# A nanobody against the NAC-A/B domain of Methanosarcina acetivorans

A single methionine in the target's helix met the framework, CDR2 and CDR3 of the starting nanobody at once. It belonged to a methionine-rich surface on the NAC-A/B domain of the nascent polypeptide-associated complex protein from Methanosarcina acetivorans.

Target sequence: GMNPAKMKQMMKQMGIDVKELKDVKEVIIKTADSNIVIENANVTIMTVQGSETYQIVGDAKEVPKSLEI

Starting nanobody (VHH, 124 residues): QVQLVESGGGLVQPGGSLRLSCAASGFTFSRYSMAWFRQAPGKEREGVSWLLVILGAATYVDSVKDRFTISRHNANNTVYLQMNMLKPEDTAIYYCAALKILISGGKTSILDYWGQGTQVTVSS

Predicted starting complex, target first:
Amino acid sequence: GMNPAKMKQMMKQMGIDVKELKDVKEVIIKTADSNIVIENANVTIMTVQGSETYQIVGDAKEVPKSLEI
Amino acid sequence: QVQLVESGGGLVQPGGSLRLSCAASGFTFSRYSMAWFRQAPGKEREGVSWLLVILGAATYVDSVKDRFTISRHNANNTVYLQMNMLKPEDTAIYYCAALKILISGGKTSILDYWGQGTQVTVSS
């Protein structure tokens, strides 16, 4: 693969900013039927033209809402 | 099993047009950002255009802006690069790439797949 530092530089020259959201304890995605919980998630933020995108990597667990109260 | 196969390269005169295609297989196409890179003789590989998976946004290096257009067709797992108003400095091997970028603990990691490349030569 390509050198990561060089790749980030090329992305930045093209208007793509990539950074880590540090110290994430958990990510919770609340749905109508359940919650998706990702503990100690790795979160990468990609920003293009003022819009942010979050990439989340980790082991997701689906928790029914009746158990989470 | 992952394959990216570029086609559509060739010899063209300055001011001409070419359309590059990249057929993808062996991975979940819709989950990857797709990009075109190029490498001219004696130079390092450089980014040309990026089509981001989540935003659907397309970006371009300044030197090709307004001349090149990236697009994707998810039904046939193909990404395209329409190249107009070609200049001799566009001469290069063009590579299709599928990319996923992760930063963890301050360290950037790249999950990347690459095609074999297709030659574009712009010469009078």
């Amino acid at each position: 693969g390509m050198n990561p530092a060089k790749m980030k530089q090329m992305m930045k020259q093209m208007g793509i900013d990539v950074k880590e959201l540090k110290d994430v304890k958990e990510v919770i995605i609340k749905t109508a039927d359940s919650n998706i919980v990702i503990e100690n998630a790795n979160v990468t933020i990609m920003t293009v033209q003022g819009s942010e995108t979050y990439q989340i990597v980790g082991d997701a667990k689906e928790v029914p809402k009746s158990l989470e109260i | 099993q992952v394959q990216l196969v570029e086609s559509g390269g060739g010899l063209v005169q300055p001011g001409g047009s070419l359309r590059l295609s990249c057929a993808a297989s062996g991975f979940t196409f819709s989950r990857y950002s797709m990009a075109w890179f190029r490498q001219a003789p004696g130079k390092e590989r450089e980014g040309v255009s990026w089509l981001l998976v989540i935003l659907g946004a397309a970006t371009y290096v300044d030197s090709v802006k307004d001349r090149f257009t990236i697009s994707r067709h998810n039904a046939n797992n193909t990404v395209y690069l329409q190249m107009n108003m070609l200049k001799p400095e566009d001469t290069a091997i063009y590579y299709c790439a599928a990319l996923k970028i992760l930063i963890s603990g301050g360290k950037t990691s790249i999950l990347d797949y690459w095609g074999q490349g297709t030659q574009v030569t712009v010469s009078s």

All structures and binding effects described here were predicted by computation, and none was measured. Each design was made from, and compared with, the best so far, called the incumbent. Residues are numbered sequentially along each chain, without an antibody numbering scheme.

## CDR3 along the target's strands

The first design was L102R+S109Y. In CDR3, Leu102 had grazed the target's Asn42, Thr44, Gln55 and Val57, while Ser109 had no lasting contact. The pair came out far ahead in the prediction and became the incumbent. Arg102 rested against Asn42, and Tyr109 found no steady partner. Asn42 traded a hydrogen bond with binder Ser104 for a backbone one with Ile103, possibly seating the loop better, while binder Trp50 left target Met14.

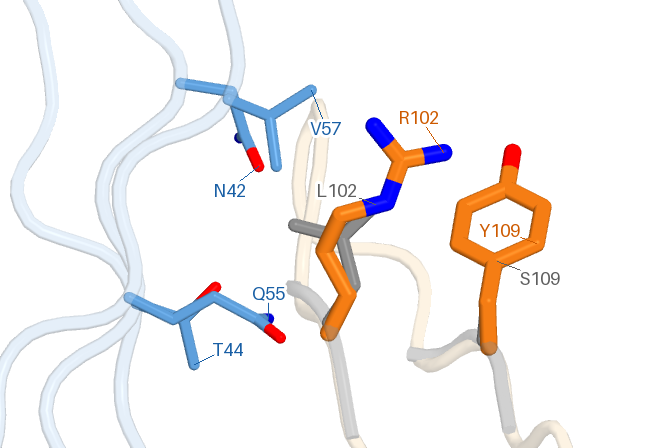
L102R+S109Y near target Asn42, Thr44, Gln55 and Val57, with old side chains in gray, new ones in orange and target residues in blue. Here and below, any dashes link polar atoms that lie close in one sampled model; the text follows the consensus of the predictions, so the two can differ.

R102L restored leucine in place of the arginine lying against target Asn42, leaving Tyr109 as it was. The result was a predicted loss. Leucine only brushed the target's Thr44, Gln55 and Val57. Arginine therefore contributed in its own right, perhaps because its long, polar-tipped chain suited this largely polar surface.

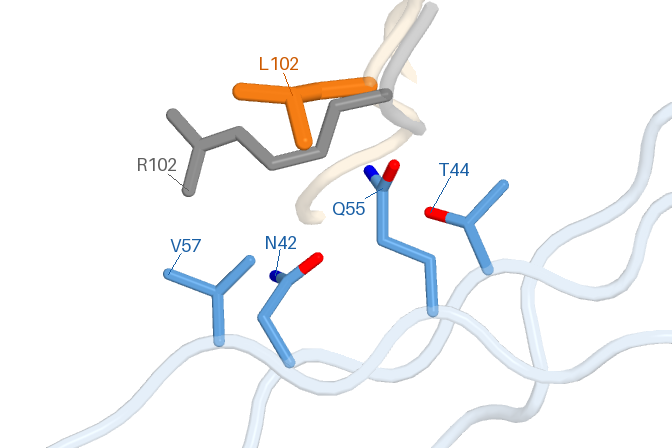
R102L beside target Asn42, Thr44, Gln55 and Val57.

I103N replaced an isoleucine that lay across the target's Val18, Lys19 and Glu20 and made backbone hydrogen bonds to Asn42 and Thr44. It was predicted to diminish binding. Asparagine touched Asn42 and hydrogen-bonded to Thr44, but abandoned the Val18 strand, and contacts shifted elsewhere in CDR2 and CDR3. A small amide probably could not replace the isoleucine's nonpolar surface.

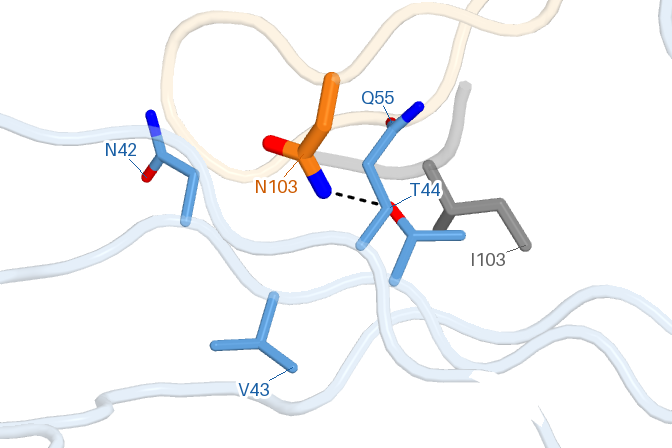
I103N, with the old binder laid onto the new pose, near target Asn42, Thr44 and Gln55.

I101R+S104Q altered Ile101, which contacted the target's Met11 and Met46 and made a backbone hydrogen bond to Gln55, and Ser104, which skimmed Glu20 and Asn42. The predicted loss was large, and the complex could not be modelled reliably. A charge among methionines was a plausible cause, but the two changes were not separated.

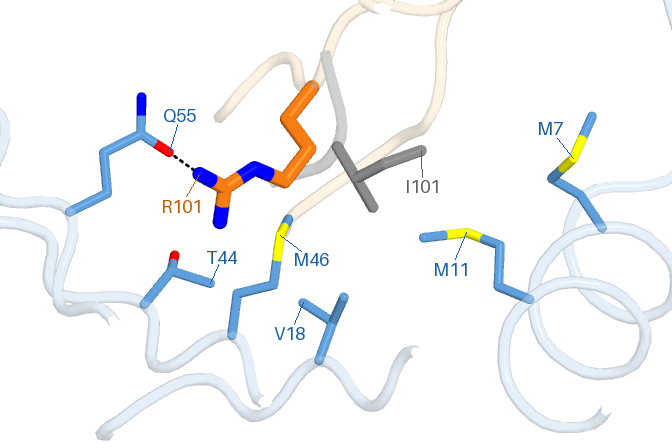
I101R amid target Met7, Met11, Met46 and Gln55.

S104A removed the hydroxyl from that serine at the edge of target Glu20 and Asn42. Predicted binding was essentially unchanged, and the incumbent stayed. Alanine made the same faint contacts, suggesting that the hydroxyl added little.

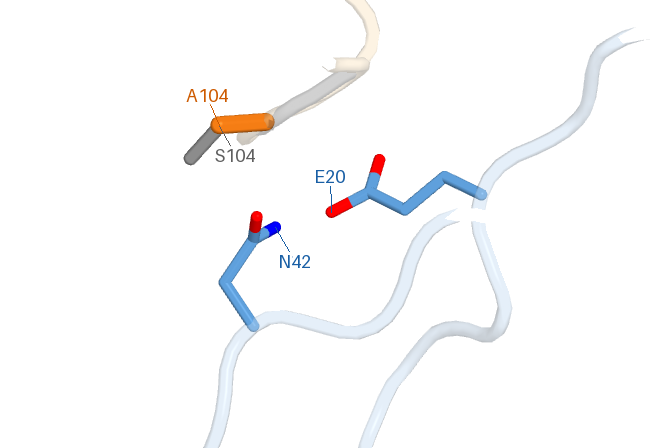
S104A near target Glu20 and Asn42.

## The target's N-terminus, Glu20 and the surface under CDR2

D112E lengthened a CDR3 aspartate that hydrogen-bonded to the backbone of target Met2. The design drew level in the prediction and was not kept. Glutamate preserved the bond and also touched target Gly1, so either acid seemed to serve.

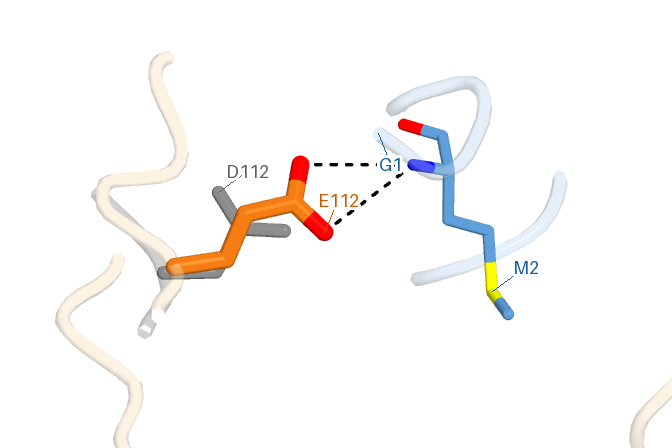
D112E beside target Gly1 and Met2.

In CDR2, L52W replaced a leucine resting on the target's Met46 and Val48. It came out behind in the prediction. Tryptophan held both contacts and reached Ile16 too, while the binder's Trp50 exchanged target Met7 for Met14. The ring may have crowded its neighbours at a cost the added contact did not repay.

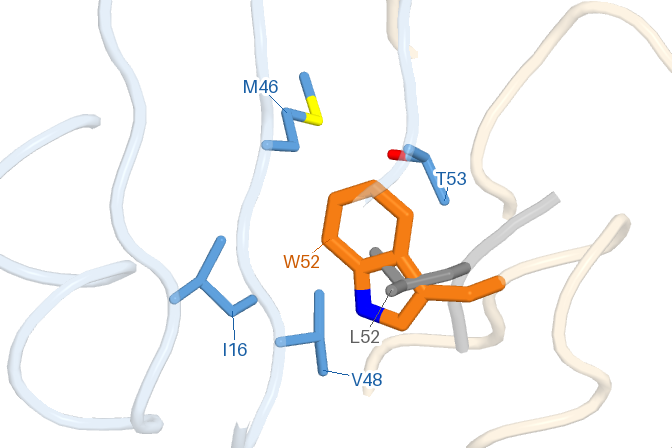
L52W with target Ile16, Met46, Val48 and Thr53.

G105N added a side chain to a CDR3 glycine whose backbone hydrogen-bonded to target Glu20. There was no clear predicted gain or loss, and glycine was retained. The bond survived, presumably because it did not depend on the side chain.

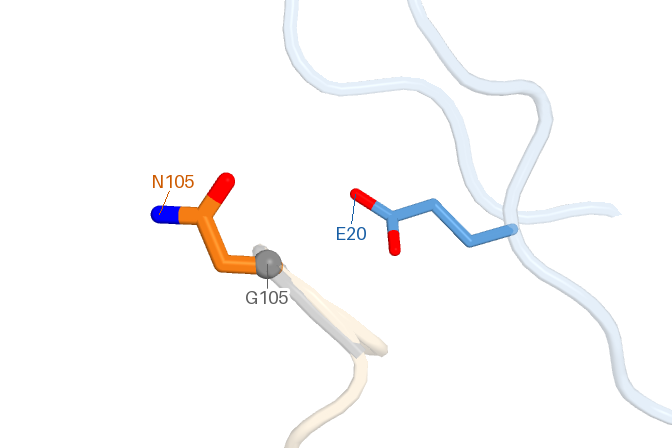
G105N next to target Glu20.

L52G removed the CDR2 side chain that leaned on target Met46 and Val48. The change was predicted to boost binding and was carried forward. Gly52 had no persistent contact, but binder Trp50 moved from target Met7 and Met11 to Met14 and Met46. Binder Phe37 also gained Met14, while Ile54 lost target Thr53. With glycine ahead of leucine and tryptophan behind, the likely benefit was room for Trp50 to settle against Met46.

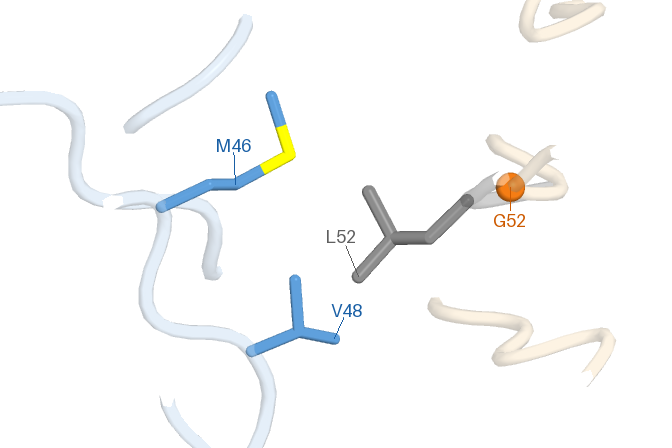
L52G facing target Met46 and Val48.

## The target's helix and the loops around it

I110M exchanged a CDR3 isoleucine seated on Pro4 and Met7 of the target's helix. The prediction hardly moved, and isoleucine stayed. Methionine additionally reached target Met2, but the binder's Phe37 and Thr59 lost their packing against Met14, which may have offset it.

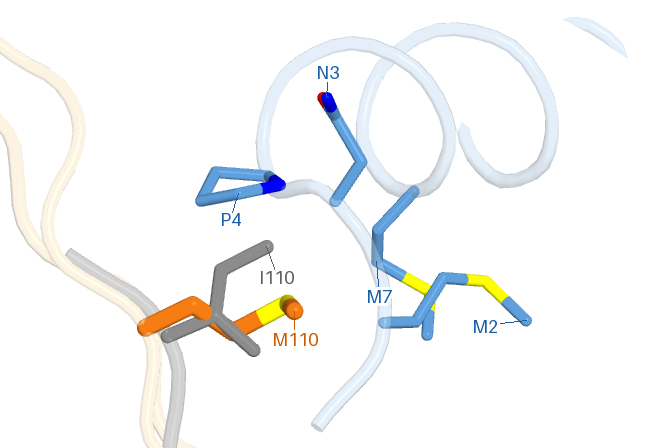
I110M with target Met2, Pro4 and Met7.

S104A was made in the Gly52 incumbent, where the serine still only grazed target Glu20 and Asn42. It was neutral in the prediction and was not adopted. Alanine remained just as peripheral, and binder Phe37 lost target Met14 without evident cost.

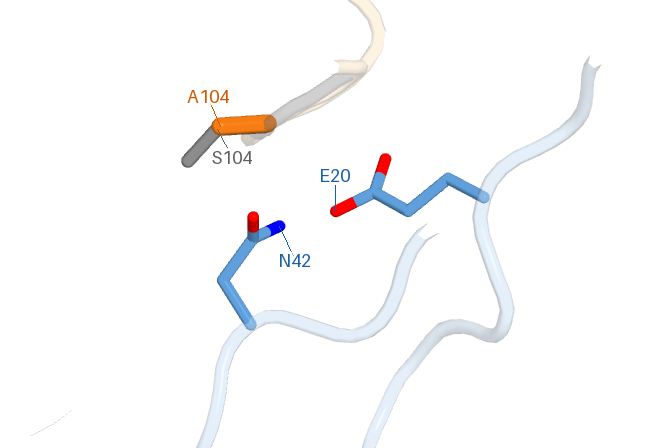
S104A beside target Glu20 and Asn42.

T59G stripped a CDR2 threonine that hydrogen-bonded to the backbone of target Met14 and pressed against Met14, Ile16 and Val48. A predicted gain made this design the incumbent. Gly59 made only light contacts, but the neighbouring framework residue Tyr60 formed a backbone-to-backbone hydrogen bond with Met14. Binder Trp50 regained target Met11 and released Val48, and Ile101 lost target Val18. Removing the side chain probably let the two main chains approach and pair.

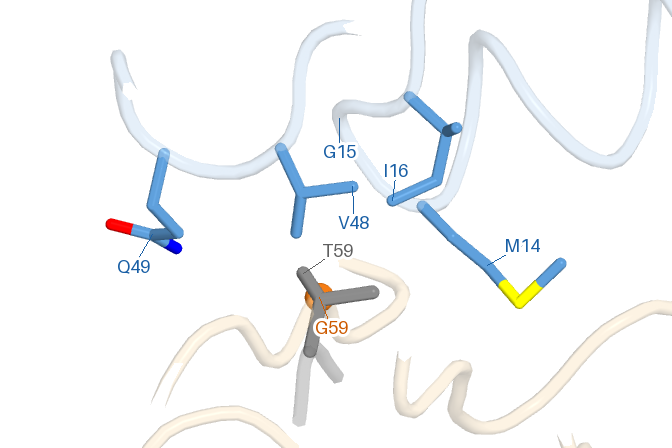
T59G near target Met14, Ile16, Val48 and Gln49.

I101L moved the branch point of a CDR3 residue that contacted target Met11 and made a backbone hydrogen bond to Gln55. The design fell behind in the prediction. Leucine kept both interactions and added target Val18, so the contacts did not explain the loss.

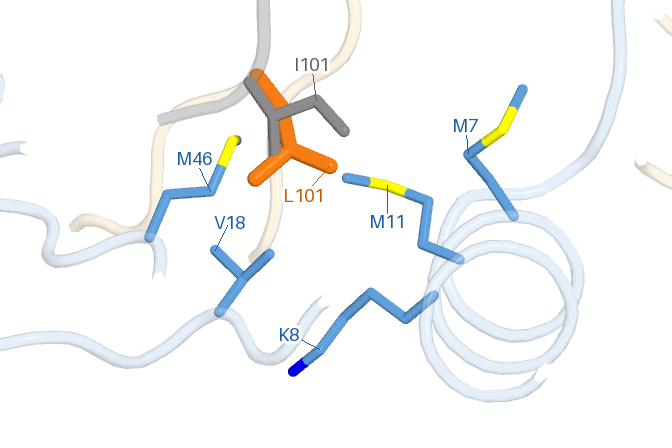
I101L among target Met7, Met11, Val18 and Met46.

## CDR1 and CDR3 between helix and strands

S33L enlarged a CDR1 serine in marginal contact with target Met46. It was predicted to diminish binding greatly. Leucine only skimmed the target's Met11, Ile16 and Met46, while binder Trp50 lost Met11 and Met46, gaining Val48, and Tyr60 lost its bond to Met14. The added bulk seemed to dislodge Trp50 and undo the backbone pairing.

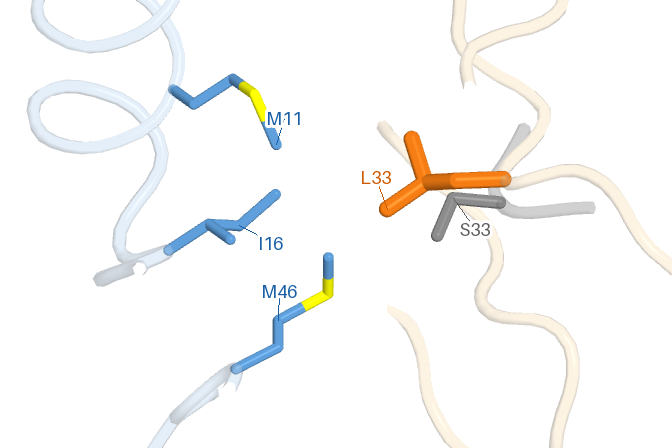
S33L facing target Met11, Ile16 and Met46.

In the Gly59 incumbent, S104A trimmed the serine lying loosely by target Glu20 and Asn42. Predicted binding held steady, and the incumbent stood. The slight contacts persisted, consistent with a dispensable hydroxyl.

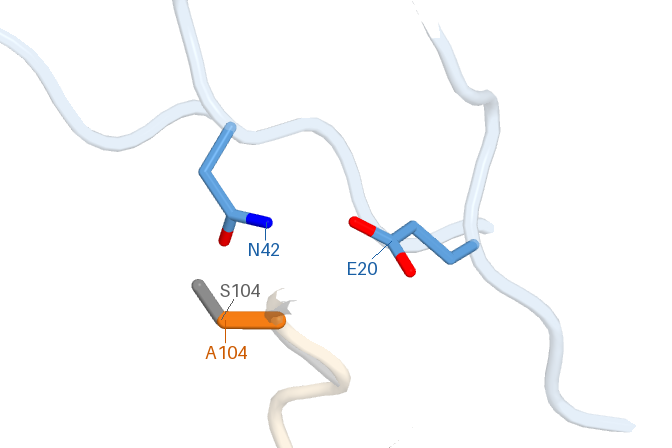
S104A with target Glu20 and Asn42.

I101L+I110M changed the isoleucine at target Met11 and Gln55 together with the one on Pro4 and Met7. The pair came out far behind in the prediction. Leu101 now met Met46, losing Met11 and the Gln55 bond, and Met110 lay on Met7 and Met11 without Pro4. Singly, these changes had given a plain loss and, in an earlier incumbent, no difference, so together they may have shifted the loop along the helix.

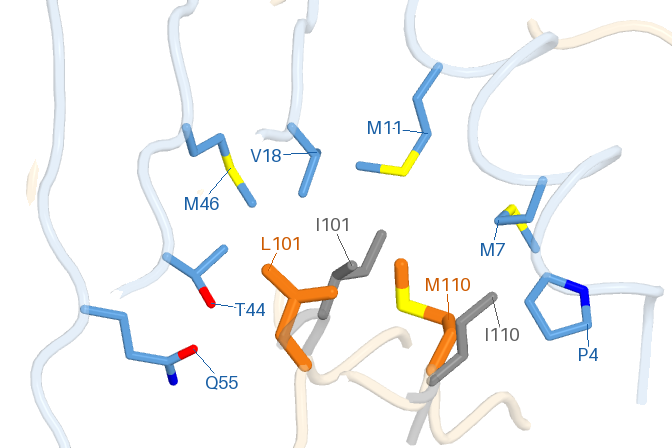
I101L+I110M among target Pro4, Met7, Met11, Met46 and Gln55.

T108K put lysine in place of a CDR3 threonine nestled against the target's Pro4 and Lys8. A large predicted loss followed. No dependable arrangement of the complex emerged, so repulsion from Lys8 or crowding against the helix could only be suspected.

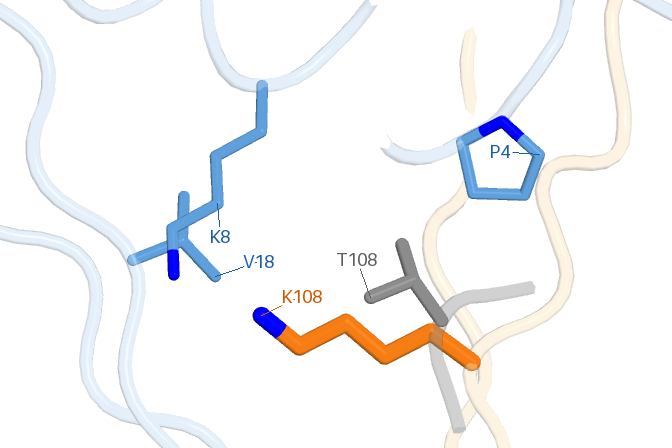
T108K near target Pro4, Lys8 and Val18.

S33T added a methyl group to the CDR1 serine at the fringe of target Met46. This brought a predicted loss. Threonine made no lasting target contact, leaving the cause unclear, although the heavier penalty for leucine suggested that space here was limited.

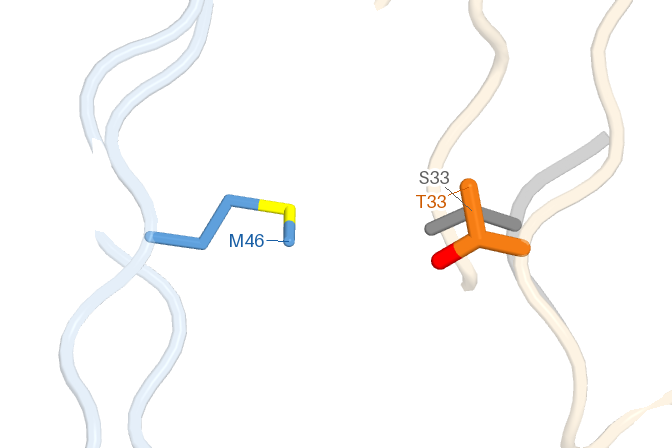
S33T beside target Met46.

I103N was made in the incumbent carrying both CDR2 glycines, where Ile103 still covered target Val18, Lys19 and Glu20 and bonded through the backbone to Asn42 and Thr44. The design came out far behind in the prediction. Asparagine again turned to Asn42 and Thr44, and the binder's Gly105 and Gly106 lost their backbone bonds to Glu20, although Thr108 gained a hydrogen bond to it. Binder Arg102 also left Asn42. The isoleucine probably held this whole turn in place.

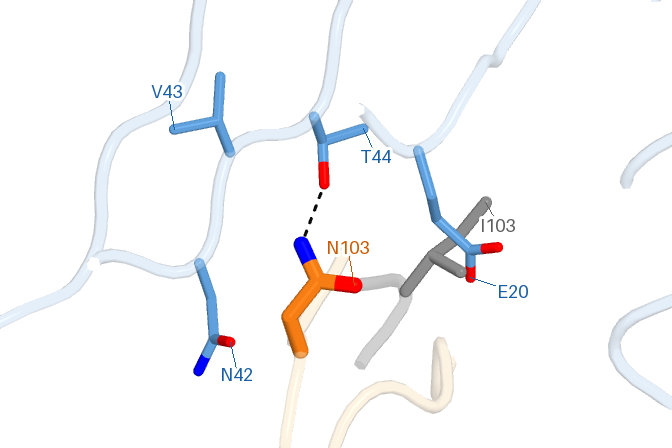
I103N, with the old binder laid onto the new pose, near target Glu20, Asn42 and Thr44.

## The interface as a whole

The best design was L52G+T59G+L102R+S109Y. It came out far ahead of the starting nanobody in the prediction, and its interface was modelled with moderate confidence.

Final sequence: QVQLVESGGGLVQPGGSLRLSCAASGFTFSRYSMAWFRQAPGKEREGVSWLGVILGAAGYVDSVKDRFTISRHNANNTVYLQMNMLKPEDTAIYYCAALKIRISGGKTYILDYWGQGTQVTVSS

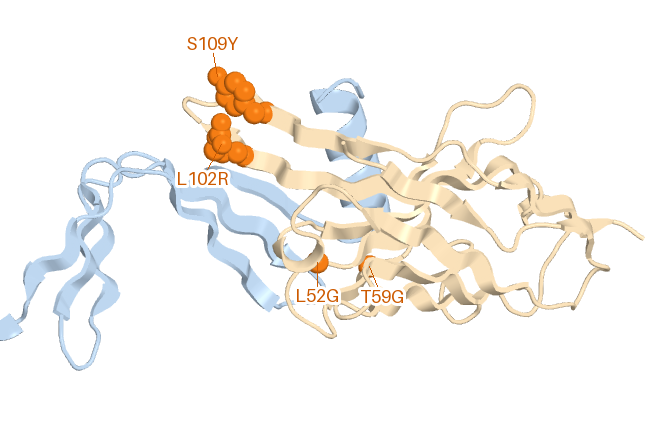
The whole final complex, with the target pale blue, the binder pale orange and side chains that differ from the start as orange spheres.

The predictions favored a binder that covered the target's methionines with nonpolar side chains, supplied by Phe37, Trp50, Leu99, Ile101, Ile110 and Trp114. Around these, binder Glu44 formed a salt bridge with target Lys6, and an acid at 112 bonded to the backbone of Met2. Along the strands, the preferred CDR3 had isoleucine at 101 and 103, arginine over leucine at 102, and backbone hydrogen bonds to the target's Glu20, Asn42, Thr44 and Gln55. In CDR2, glycine was favored at 52 and 59, apparently making room for Trp50 and for Tyr60 to pair with target Met14.

The binder tolerated alanine at 104, asparagine at 105 and, as a lone change, methionine at 110, while Tyr109 had no evident role at the interface. The predictions argued against enlarging Ser33, tryptophan at 52, asparagine at 103, lysine at 108 beside target Lys8, and replacing Ile101 even with leucine.